# Mutating a minibinder against a Bradyrhizobium phage tail assembly protein

The target is a phage tail assembly protein from Bradyrhizobium.

Target sequence: MAGENAARRPEVVQTEAAPAKERPKEVVIKLAVPVQAHGETLNEMKFRRPTGKDIMAIGDDYPIHIDWSTGQVRPNPPAMGQMMSLLAAVPPSTIASMDAEDWSTCAHALMGFFPPGAQAMQF

Starting binder: SEVERMIREMERAVRDPNVSPEMKRKVRGFLRFFEEQYALGPTDNMVDFMRALFEPIQEMVRADLNQ

Modelled complex:
């Protein structure tokens, strides 16, 4: 028994690779309206987890705005759009061409990458 | 659920007569955001964000009650 099962062909059910890997929080959003990137049609946006380099690259703005005096929480559209372009590795024009509802869905899905402690710029 | 619990806690603060009107206004703003996201069906990322936001909100309310 031991010798034979070592040679068995791997089955197609490949989802087993996901169970213990919690560290990468890649976000995949299916688009209602496809977009163009690099000459290809995309039906989904795939965003990698951001790093400090990504935050530094978008400059003075932060993707999320929190007004602690009023309790207002919202995406900062210019900064979040730039972040989407970086994290999905698509041109900014691709992000700008997104259907508004798809853009909003992506923005809200990405907010969890930018917790309040990383928003020192709001002081 | 965890989001429902966070919403209920903020609702309690808004109704607490010992919480200042100014702090209630701030909490109502955050509560509106949480309610909107809950109605949309928040992703795991959004829940993580809401949890991280909820902690300092609770600290602000606690500080207000100590004034």
């Amino acid at each position: 028994m031991a010798g034979e099962n070592a040679a068995r062909r791997p089955e197609v059910v490949q989802t087993e690779a996901a169970p213990a890997k919690e560290r990468p929080k890649e976000v995949v959003i299916k688009l209602a309206v496809p977009v163009q990137a690099h000459g290809e049609t995309l039906n989904e946006m795939k965003f990698r987890r951001p790093t400090g380099k990504d935050i530094m690259a978008i400059g003075d703005d932060y993707p999320i705005h929190i007004d602690w005096s009023t309790g207002q929480v919202r995406p900062n559209p210019p900064a979040m759009g730039q972040m989407m372009s970086l994290l999905a590795a698509v041109p900014p024009s691709t992000i700008a061409s997104m259907d508004a509802e798809d853009w909003s869905t992506c923005a809200h899905a990405l907010m969890g990458f930018f917790p309040p402690g990383a928003q020192a710029m709001q002081f | 659920s965890e989001v429902e619990r966070m919403i209920r806690e903020m609702e309690r603060a808004v109704r607490d007569p010992n919480v200042s009107p100014e702090m209630k206004r701030k909490v109502r703003g955050f509560l509106r955001f949480f309610e909107e996201q809950y109605a949309l069906g928040p992703t795991d990322n959004m829940v993580d964000f809401m949890r991280a936001l909820f902690e300092p909100i609770q600290e602000m309310v606690r500080a207000d009650l100590n004034q």

Every structure and binding effect described here is computed; nothing has been measured.

## 1. D48K

Q: What does reversing a charge in binder helix 3 with D48K do?

A: Predicted affinity is about the same, so the starting design stays. Neither aspartate nor lysine holds a steady target contact, which may explain the indifference, although binder A52 now rests against target P116.

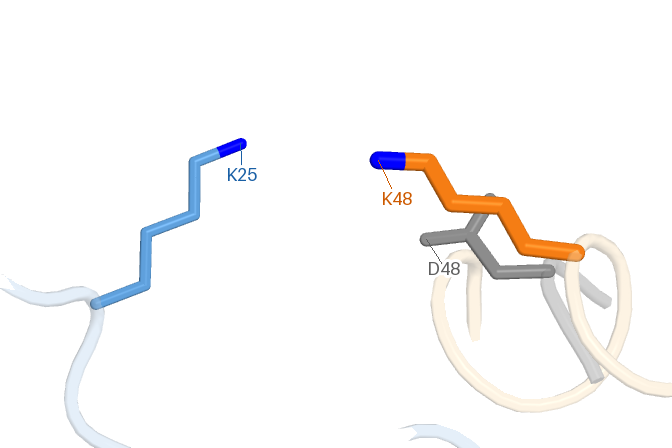
D48K near target K25, with the old side chain in gray, the new one in orange and target residues in blue. Throughout, dashed lines are the polar contacts of just the one model drawn; the discussion ignores those that don't recur across predictions.

## 2. K26A

Q: How does trimming a helix 2 lysine with K26A affect the binder?

A: It is predicted to bind better, and K26A is carried forward. Both residues lie against target S69, so the contacts don't explain the gain. Perhaps alanine, which favors helices, fills the spot without confining a long, charged side chain.

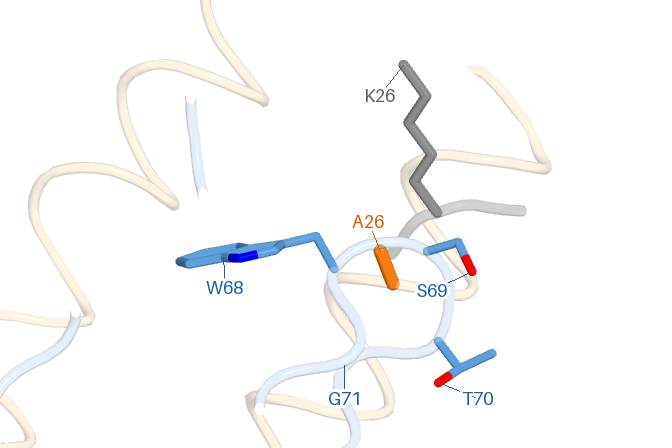
K26A beside target W68, S69, T70 and G71.

## 3. A52D

Q: What happens when A52D adds a carboxylate to helix 3?

A: The candidate ranks far lower than the best design so far. Aspartate touches target P116 as alanine does, while binder A26 loses target S69. A charge probably sheds water against the nonpolar proline ring with little in return.

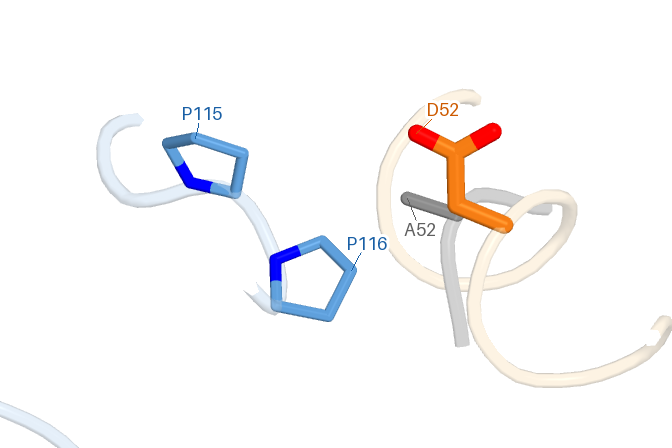
A52D with target P115 and P116.

## 4. L40Q

Q: L40Q trades a helix 2 leucine for a polar amide. What follows?

A: Predicted affinity is far lower, and the binder cannot be placed reliably on the target. Binder L40 has no lasting target contact, so the interface offers no direct explanation. It may support the binder's own fold.

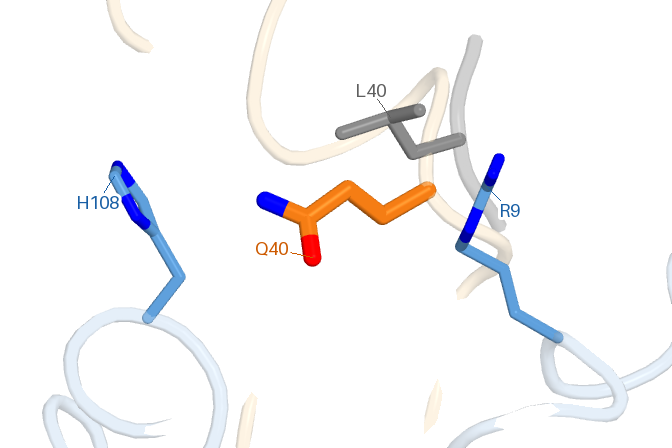
L40Q laid onto the earlier design's pose, with target R9 and H108.

## 5. Y38D

Q: And if Y38D replaces an aromatic ring in helix 2 with an acid?

A: The ranking hardly moves, and tyrosine stays. Neither residue steadily engages the target, suggesting that the interface depends little on this position.

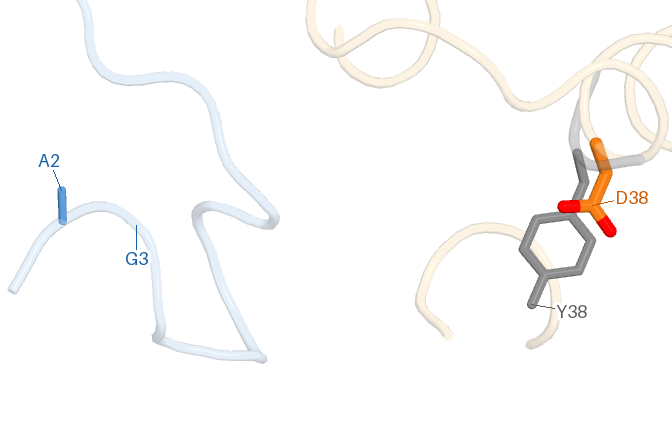
Y38D with target A2 and G3.

## 6. L53Y

Q: How does a larger, aromatic side chain fare in helix 3, with L53Y?

A: This candidate is predicted to bind worse. Leucine sits against target W68 and P116. Tyrosine keeps those, reaches target I66 and P115, and hydrogen-bonds to the target backbone at F114. However, binder F33 loses target M111 and binder F49 loses target P116, so the ring may unseat its neighbors.

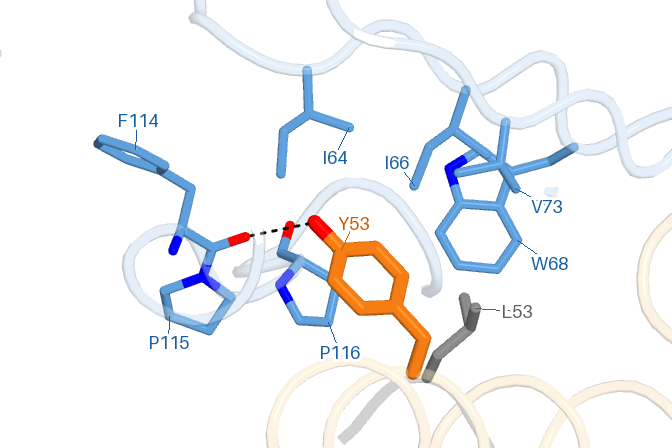
L53Y among target I66, W68, F114, P115 and P116.

## 7. P56V

Q: What comes of exchanging the proline in helix 3 through P56V?

A: Predicted affinity is essentially unchanged, and proline remains. Valine preserves the contact with target W68 and adds target A120. Either small nonpolar residue seems adequate beside the tryptophan.

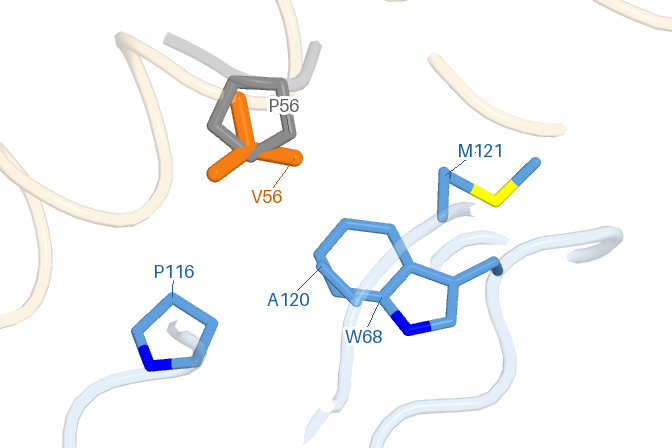
P56V with target W68, P116, A120 and M121.

## 8. F33I

Q: F33I swaps a helix 2 ring for a branched hydrophobic side chain. Where does it rank?

A: Far below the best design so far. Phenylalanine nestles against target V73 and M111, whereas the isoleucine candidate has no dependable bound arrangement. This nonpolar patch may need the ring's reach and flat face.

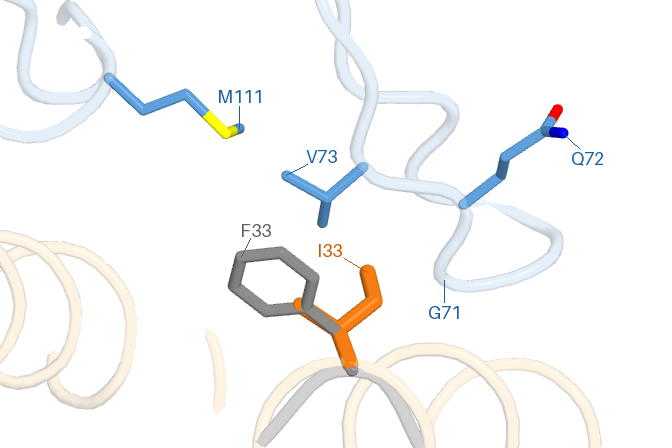
F33I superimposed on the earlier design's pose, near target V73 and M111.

## 9. D44S

Q: What is the effect of removing a negative charge from helix 3 with D44S?

A: The candidate is predicted to bind about as well, and is not kept. Aspartate has no regular target partner and serine only grazes target K25, so little seems to be at stake.

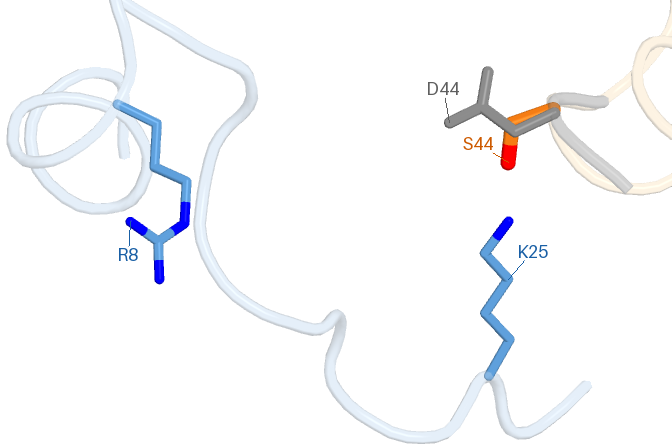
D44S with target R8 and K25.

## 10. Q37R

Q: Q37R puts a longer, positive side chain in helix 2. How does it compare?

A: Predicted affinity is higher, making K26A/Q37R the best design so far. Glutamine, hydrogen-bonded to target H108 in the starting design, only brushes it once K26A is present. Arginine lies against that histidine, plausibly because its length and flat guanidinium group suit the ring.

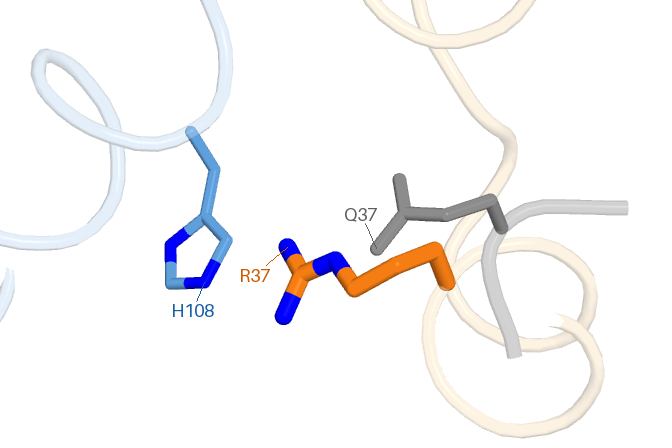
Q37R beside target H108.

## 11. F49W

Q: What does enlarging a helix 3 ring with F49W do?

A: The candidate ranks lower. Tryptophan retains phenylalanine's contacts with target I64, V73 and M111, adds target G112, F114, P115 and P116, and hydrogen-bonds to the target backbone at M111 and F114. Binder A52 also gains target P116.

Meanwhile, binder N45 loses its hydrogen bond to target A109 and its contact with target F113, and binder M46 leaves target H108. The extra bulk seems to cost more nearby than it earns.

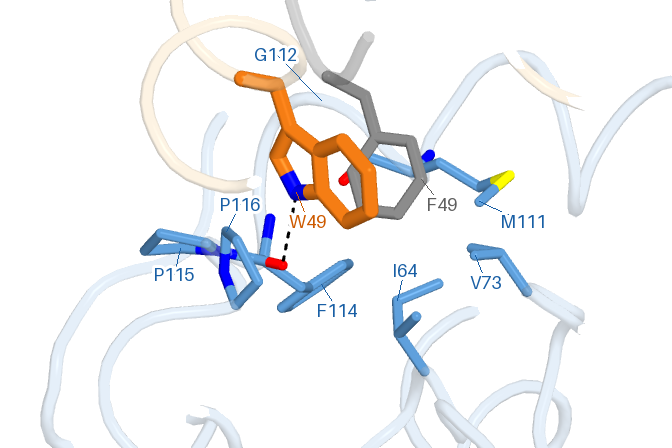
F49W among target I64, V73, M111, G112, F114, P115 and P116.

## 12. N45K

Q: Suppose N45K turns a helix 3 asparagine into lysine. What then?

A: The binder is predicted to bind far worse, and its placement becomes uncertain. Asparagine hydrogen-bonds to the backbone of target A109 and fits against target G112 and F113. A long, positive side chain probably cannot reproduce that close fit.

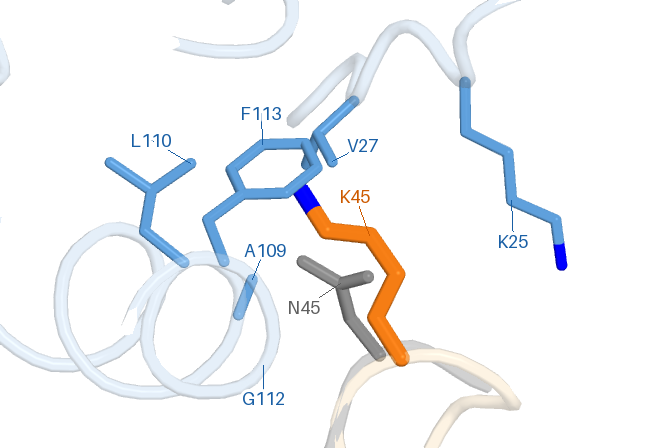
N45K laid onto the earlier design's pose, with target A109, G112 and F113.

## 13. E59R

Q: How does E59R, a charge reversal late in helix 3, affect the ranking?

A: It stays about level, and glutamate is retained. Glutamate makes no persistent contact and arginine merely skims target M121, consistent with a position at the edge of the interface.

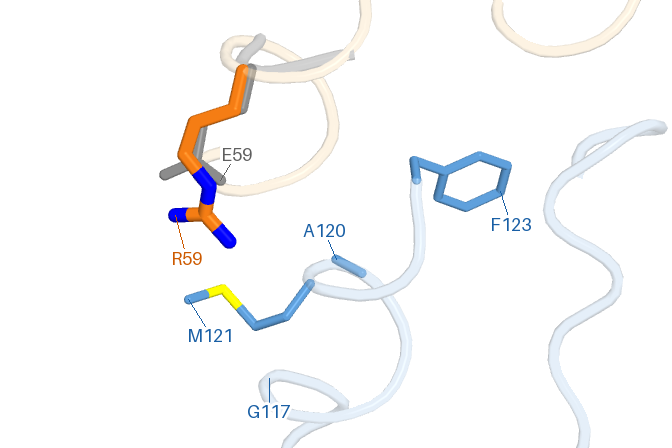
E59R with target G117, A120, M121 and F123.

## 14. R25H

Q: What about R25H, which puts a compact ring in helix 2?

A: Predicted affinity is similar, so arginine stays. It lightly touches target S69 and T70, while histidine settles against T70 and binder A52 gains target P116. Closer contact with this target loop apparently adds little here.

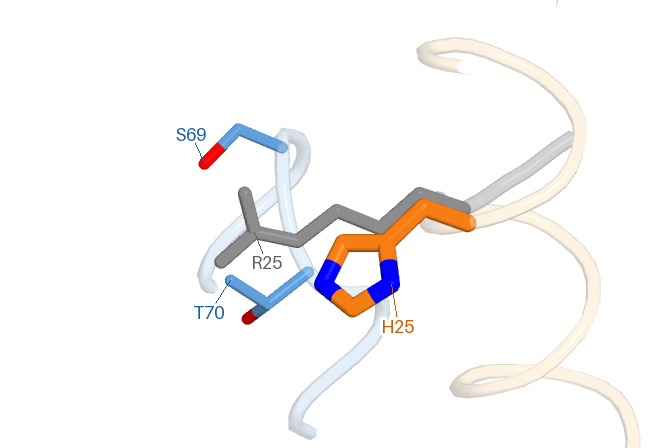
R25H beside target S69 and T70.

## 15. L53M

Q: L53M substitutes an unbranched nonpolar side chain in helix 3. How does it fare?

A: It ranks far lower, with no trustworthy model of the complex. Given that tyrosine also ranks lower, leucine's compact, branched shape may be what suits target W68 and P116.

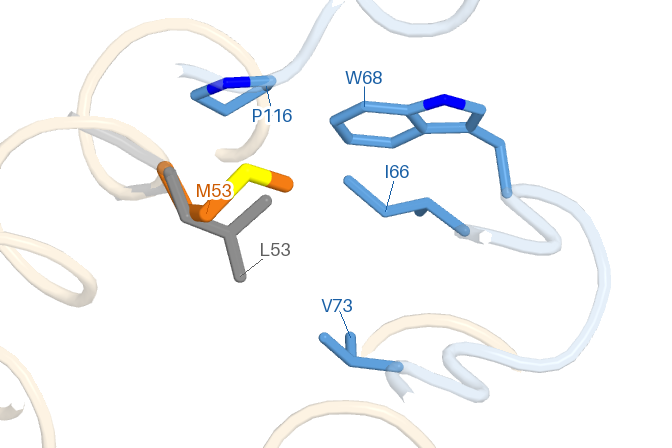
L53M superimposed on the earlier design's pose, with target I66, W68, V73 and P116.

## 16. F33K

Q: What results when F33K brings a flexible, charged side chain into helix 2?

A: Predicted affinity is much lower, and no reliable pose emerges. As with isoleucine, the ring that meets target V73 and M111 is gone, and a charge is probably a poor match for those nonpolar residues.

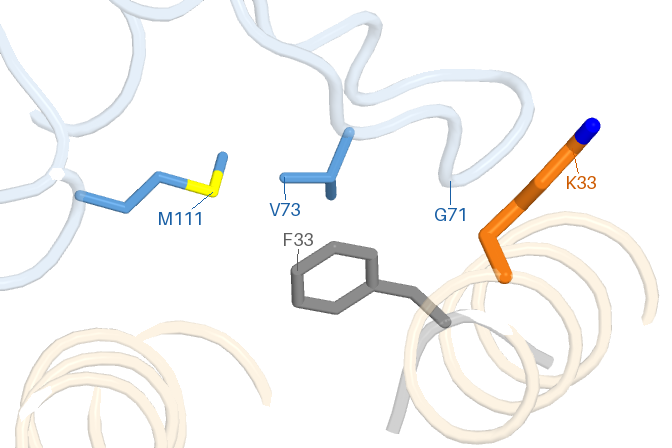
F33K laid onto the earlier design's pose, near target G71, V73 and M111.

## 17. N45D

Q: N45D converts a helix 3 amide into an acid of similar size. What changes?

A: The candidate ranks about the same, and asparagine is kept. Aspartate stays against target G112 and F113 but gives up the hydrogen bond to target A109, instead touching target R23 and forming salt bridges with target R23 and R49. Binder D48 pairs with target K21 and R23, and binder F49 gains target F114.

In exchange, binder R37 and M46 lose target H108, and binder F49 loses target M111. The gains and losses appear to cancel.

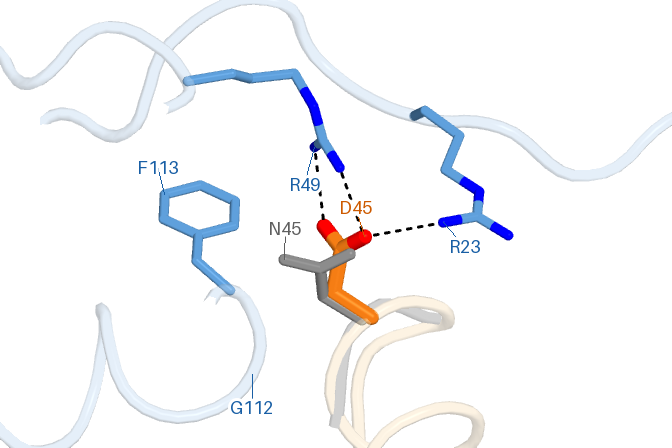
N45D with the old binder laid onto the new pose, showing target R23, R49, G112 and F113.

## What the target wants from a binder

The best design overall is K26A/Q37R, which is predicted to bind far better than the start and has a confidently modelled interface.

Final binder: SEVERMIREMERAVRDPNVSPEMKRAVRGFLRFFEERYALGPTDNMVDFMRALFEPIQEMVRADLNQ

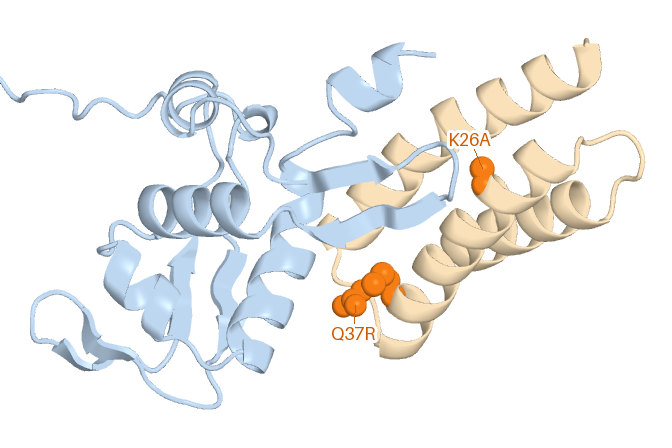
The final complex, with the target in pale blue, the binder in pale orange and the K26A/Q37R side chains as orange spheres.

The predictions favor a closely fitted hydrophobic face on binder helices 2 and 3. Binder F33 meets target V73 and M111, binder F49 meets those and target I64, and binder L53 meets target W68 and P116. Every replacement tried at these positions lowers predicted affinity. Binder F30 covers target I66, W68, G71 and V73, with a backbone hydrogen bond to G71. Binder M46 touches target H108 and M111, and binder M60 touches target W68. Those three binder positions remain untested.

Around this core, the predictions favor alanine over lysine at binder position 26, arginine at 37 against target H108, and a short asparagine or aspartate at 45. Proline and valine serve about equally at 56, while the mutations tried at 25, 38, 44, 48 and 59 matter little.

They disfavor losing the ring at binder position 33, lysine at 45, aspartate at 52, methionine at 53 and glutamine in place of L40. They also disfavor bulkier rings at 49 and 53, where new contacts come with the loss of neighboring ones.